Researcher: A tyrosine on one of the target's strands lies against the starting minibinder. The target is a phosphatase from Eubacteriales, possibly just one domain of it.

Target sequence: MIIYAKGDITKFDVDAIVNAANGFGYMGGKRCVTELHRGVAESIQFASKGAVEQLARAKCKTQPFFSYAPGDVFVTDAPNLVCRKVIHAVTMRSPGSKAKISNIIKLIPKIIATAEHLNIESVAVPLLGCGTGRLDTKVVQELLADNLISDKVTFYIVVSL

Starting binder: MKKPVTVFTFDPDAETPDLEADARLERKLAALSPEDRRRSLAIVAEVRRRFGPRATPKLAYRN

Predicted complex (target, then binder):
Amino acid sequence: MIIYAKGDITKFDVDAIVNAANGFGYMGGKRCVTELHRGVAESIQFASKGAVEQLARAKCKTQPFFSYAPGDVFVTDAPNLVCRKVIHAVTMRSPGSKAKISNIIKLIPKIIATAEHLNIESVAVPLLGCGTGRLDTKVVQELLADNLISDKVTFYIVVSL
Amino acid sequence: MKKPVTVFTFDPDAETPDLEADARLERKLAALSPEDRRRSLAIVAEVRRRFGPRATPKLAYRN
């Protein structure tokens, strides 16, 4: 069973939303707090008034080389958002880098496992790696639809931002 | 024989009510097996609960 949703992921009243993260936790800085910019991370930065980026950067600084690797997942709270948690799915190490489909494949089971470990019942997931990461939207949409499956978690695949 | 995959699509920001949306959804639900209908009704109820009555899902099938 597949559920697609339209609209702004940052407004979804779900337990968690997934961020298309980089390994340093950068989400657009102060510029994206004052101006709405395209992109999942930038939309979360704007909607959270910068609060989610502060948590993400703090988490990244605890890691070797002060970063997470592509294919990693980490979690923050969701200050100023309707949802409760943000699941940061690292699609690229550095901001603006290209994404690889192999990293999306690695992320999917980690997103599922993370949501299940947190006893999360609802998760909204964007088309990971399709913005600045330049992956084909149809390929990523089908990959998510076929593999985001859990008996405990309802996934909403957000097909437009 | 493989079962088709039920696909739901909804827009939480739909601007106008679609007066035929409920009737179209009910017809598609009636064509499902009892198990698939029960699971699908649960999804429709959850979407309406979280996103409001204007978020009535459209139901389709994929292989």

How do they meet?

Modeller: Every structure and binding outcome here is a prediction from modelled complexes, with nothing measured. The tyrosine is target Y156, contacted by binder F10 and F51. The binder's first strand pairs with target I2, Y4 and K6 through backbone hydrogen bonds, while its second helix lies over M1, I3 and Y156.

Researcher: What does R50D do in that helix?

Modeller: The swap is predicted to be very harmful. Binder R50 hydrogen bonds to target S122, and the aspartate candidate has no reliable pose. A short, acidic side chain probably cannot replace arginine's reach.

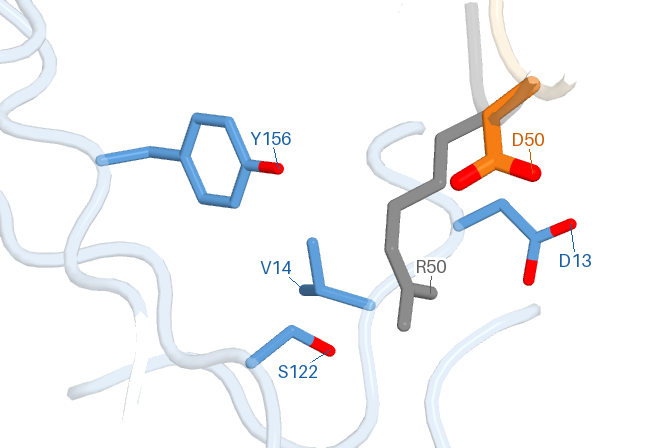
R50D overlaid on the earlier pose near target S122 and Y156, with the old side chain gray, the new one orange and target residues blue. In every panel, a dashed line is a polar contact in that particular model; the text goes by what most predictions agree on, which may be fewer bonds.

Researcher: And its neighbor, F51I?

Modeller: It is computed to be unfavorable. Binder F51 rests against target F12 and Y156, whereas isoleucine leaves the placement uncertain. A flat ring may fit these aromatics better than a branched chain.

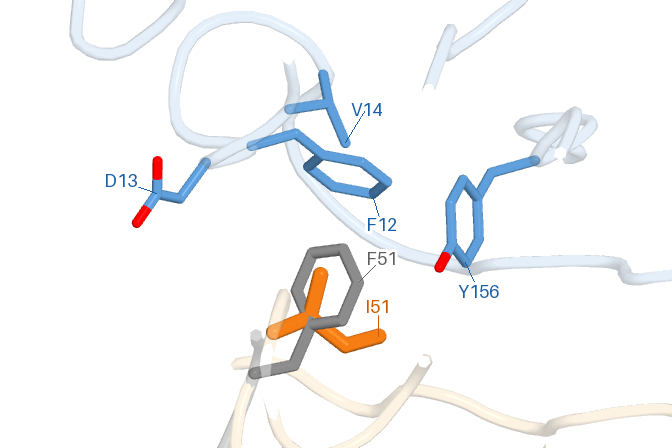
F51I overlaid on the earlier pose beside target F12 and Y156.

Researcher: What about V7P in the first strand?

Modeller: That is predicted to be severely harmful. Binder V7 contacts target I2 and Y4, and no dependable complex emerges with proline. Its constrained backbone and missing amide hydrogen likely disrupt the pairing strand.

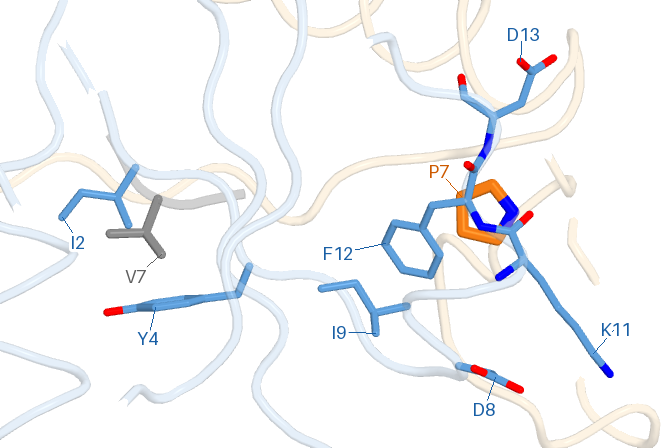
V7P overlaid on the earlier pose near target I2 and Y4.

Researcher: How does V47I fare?

Modeller: It is computed to be favorable and becomes the running best. In the binder's second helix, valine only grazes target Y156, while isoleucine brushes I3 too. The extra carbon may fill a small hydrophobic gap.

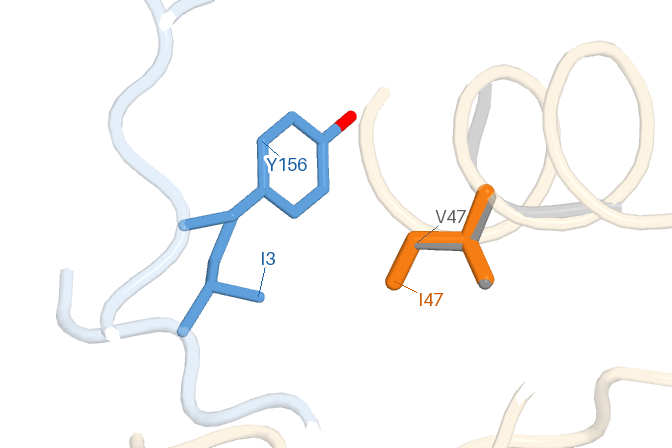
V47I beside target I3 and Y156.

Researcher: With I47 in place, what of E46P?

Modeller: This swap is predicted to be harmful. Binder E46 lightly touches target Y156, but proline makes no lasting contact and probably distorts the helix. The pose also moves, with binder T6 gaining a backbone bond to target Y4 and F8 leaving M1 for A5 and K6.

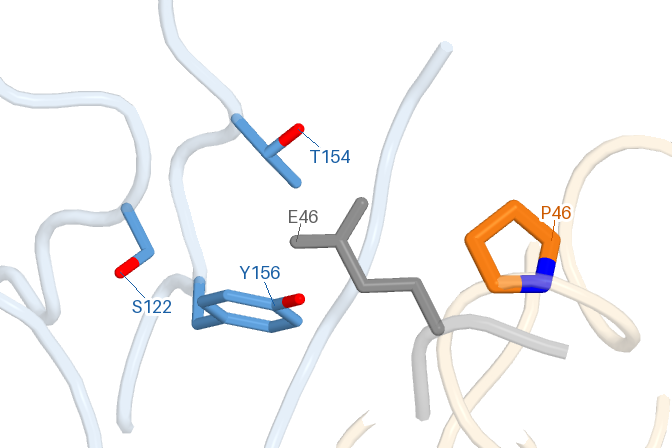
E46P near target S122, T154 and Y156.

Researcher: And K58E, in the binder's second strand?

Modeller: It is predicted to be helpful, giving a new running best. Lysine has no stable target contact, while glutamate just reaches target K6, so opposite charges may contribute. The first strand also slides by two residues: binder T6 pairs with target Y4 instead of I2, and F8 sits against I3, A5, F12 and Y156. E46P shifts similarly, so sliding alone does not explain the gain.

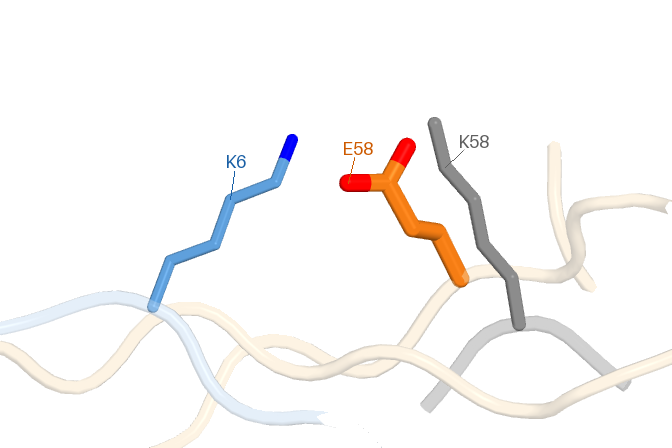
K58E beside target K6.

Researcher: What does F8M do to that design?

Modeller: The swap is predicted to be harmless, without improving on the running best. Methionine keeps phenylalanine's hydrophobic partners and its backbone bonds to target Y4 and K6, though binder R50 stops leaning on target Y156. An aromatic ring seems optional here.

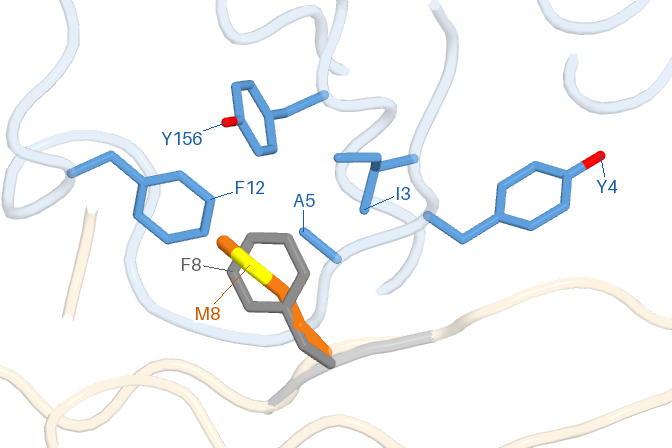
F8M among target I3, A5, F12 and Y156.

Researcher: What about R54M, in the loop after the second helix?

Modeller: It is computed to be unfavorable. Binder R54 forms a salt bridge with target D13, which uncharged methionine cannot make. New contacts, including a bridge from the binder's own D13 to target K11, apparently do not compensate.

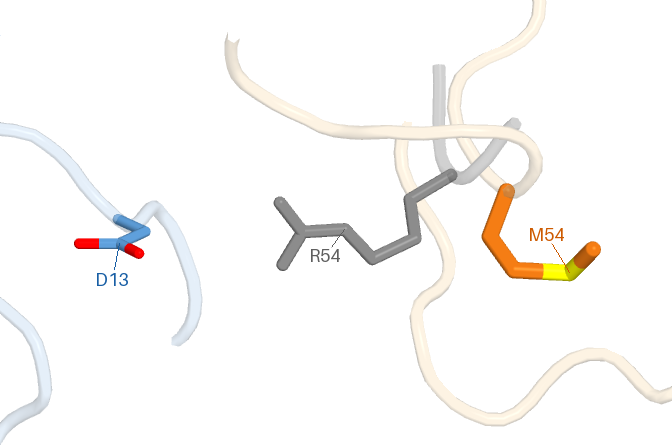
R54M near target D13.

Researcher: How about T6L?

Modeller: The computed effect is neutral, so the running best stands. Both binder residues bond to target Y4 through the backbone, which plausibly makes the side chain less important.

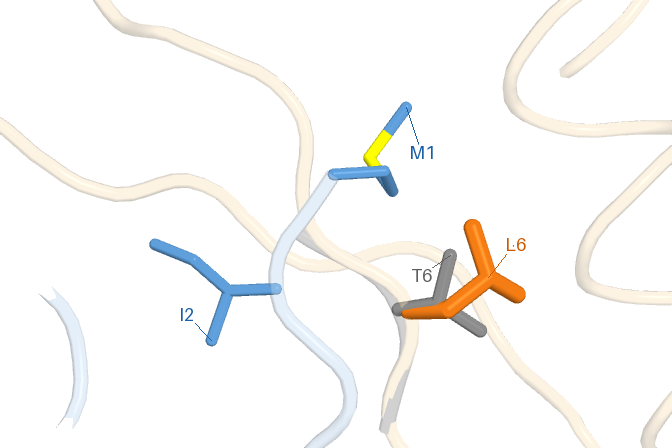
T6L near target M1 and I2.

Researcher: And F8I?

Modeller: It is predicted to be harmless and is not kept, although the pose changes. The strand slides back, so binder I8 contacts target M1 and pairs with I2 and Y4, leaving phenylalanine's patch. The two alignments seem comparably acceptable.

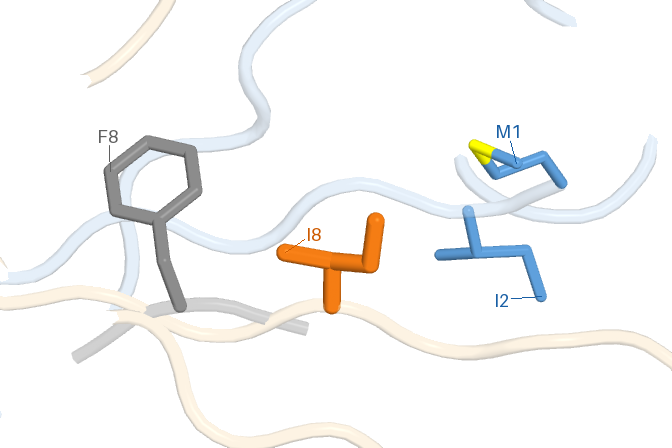
F8I near target M1 and I2, with the old binder overlaid on the new pose.

Researcher: What happens with V5M, F8L and F51R together?

Modeller: The combination is computed to be highly unfavorable. In the running best, binder V5 contacts target Y4, F8 covers its hydrophobic patch, and F51 meets V14 and Y156. This candidate has no trustworthy pose. Putting a charge at position 51 could be costly, but these swaps are not separated here.

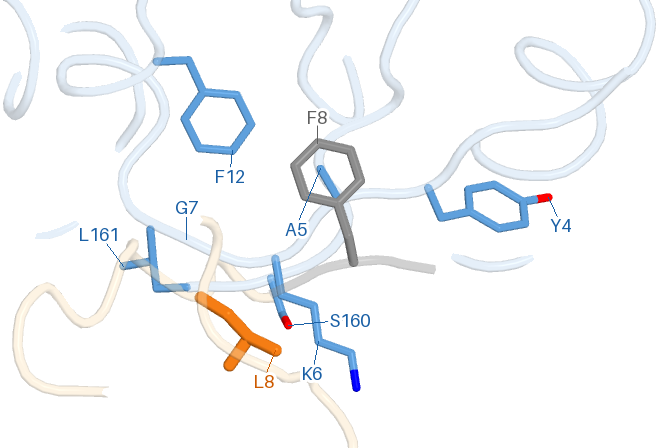
F8L from this candidate, overlaid on the earlier pose near target Y4, A5 and F12.

Researcher: What about V7I?

Modeller: It is computed to be neutral and is set aside. Like valine, the binder's isoleucine lies against target Y4 and K6. Both are beta-branched residues well suited to strands.

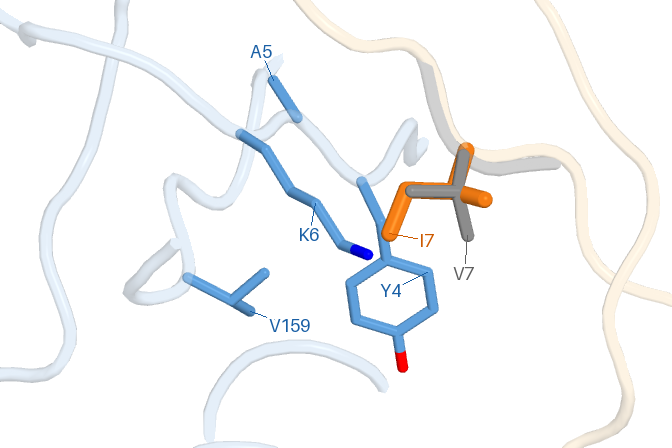
V7I beside target Y4 and K6.

Researcher: And F8L alone?

Modeller: It is predicted to be harmless, leaving the running best unchanged. Leucine loses target F12 but keeps I3, A5, Y156 and both backbone bonds. F8L by itself therefore does not account for the triple swap's result.

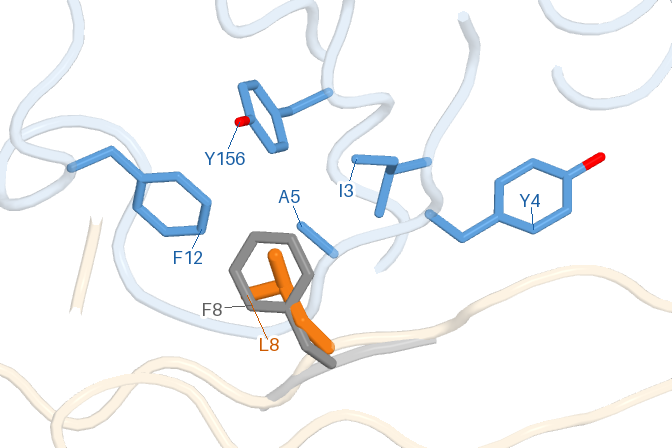
F8L among target I3, A5, F12 and Y156.

Researcher: How do R54Y, E58W and R62M fare together?

Modeller: They are predicted to be very harmful. Beforehand, binder R54 bridges to target D13, E58 grazes K6, and R62, in the second strand, contacts I2 and bridges to E142 and D146. Afterward, the binder cannot be placed with confidence. Losing complementary charges is a plausible cause, though no single swap can be blamed.

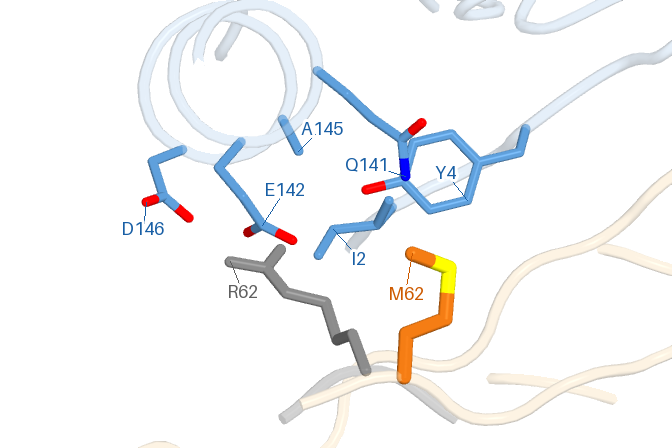
R62M from this candidate, overlaid on the earlier pose near target I2, E142 and D146.

Researcher: What does I47W do?

Modeller: It is computed to be strongly unfavorable. Tryptophan still contacts target I3, as isoleucine does, but binder T6 loses its backbone bond to target Y4. Binder F51 gains contact with target D13, and E58 a salt bridge to K6. The bulky ring may disturb the strand pairing, though these contacts only partly explain so large a drop.

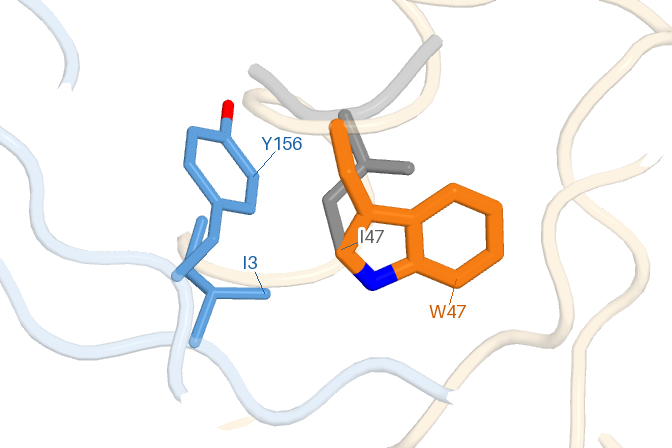
I47W beside target I3 and Y156.

Researcher: And T6I, V7I and I43A together?

Modeller: This candidate is computed to be highly favorable and becomes the running best. All three binder positions keep their partners: I6 bonds to target Y4, I7 contacts Y4 and K6, and A43, in the second helix, contacts M1 and I3. Binder E46 gains a hydrogen bond to target Y156, and R62 nestles against E142. Alanine might let the helix settle closer while the isoleucines steady the strand. V7I alone is neutral, however, and neither other swap is isolated.

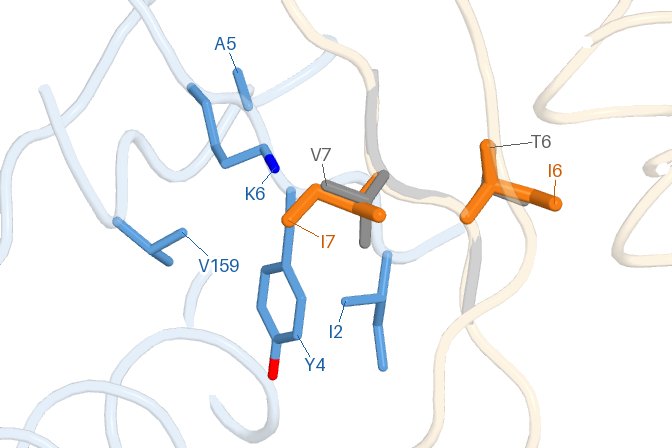
V7I and T6I near target I2, Y4 and K6.

Researcher: What does R54Y do to that design?

Modeller: It is predicted to be very harmful. Tyrosine loses the salt bridge to target D13 and finds no consistent partner. Binder V5 also leaves target I2, and R62 fits less closely against E142, despite gains around Y4, K6 and K11. As with R54M, the missing positive charge is the likely problem.

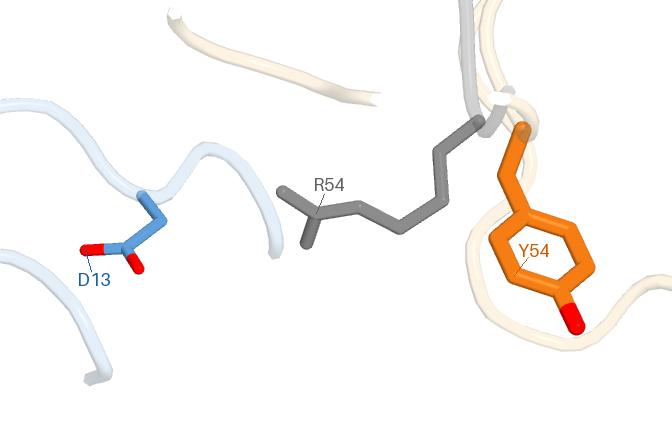
R54Y near target D13.

Researcher: Which design is best overall?

Modeller: The one carrying T6I, V7I, I43A, V47I and K58E. Its predicted binding is far better than the start's, and its modelled interface is confident.

Final binder: MKKPVIIFTFDPDAETPDLEADARLERKLAALSPEDRRRSLAAVAEIRRRFGPRATPELAYRN

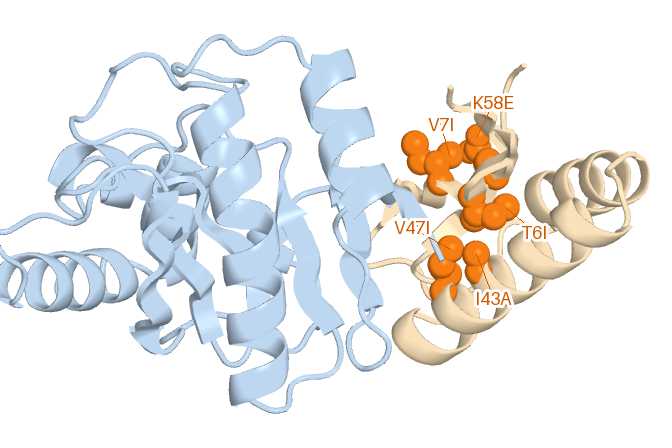
The final complex, with the target pale blue, the binder pale orange and side chains that differ from the start as orange spheres.

Researcher: So what does this target want from a binder?

Modeller: The predictions favor a strand that pairs with target Y4 and K6, using binder positions 6, 8 and 10. Valine or isoleucine suits position 7, and phenylalanine, methionine or leucine at 8 can cover target I3, A5 and Y156.

In the helix, they favor isoleucine at 47 against target I3 and phenylalanine at 51 against V14 and Y156. The best design also has alanine at 43 over M1 and I3, and glutamate at 46 bonding to Y156.

Around that core, they favor arginine at 50 for target S122 and Y156, arginine at 54 for D13, and glutamate at 58 near K6. Arginine at 62 bridges to E142 and D146, though it is never tested alone. Avoid proline in the pairing strand or contacting helix, tryptophan at 47, an acid at 50, and uncharged replacements at 54.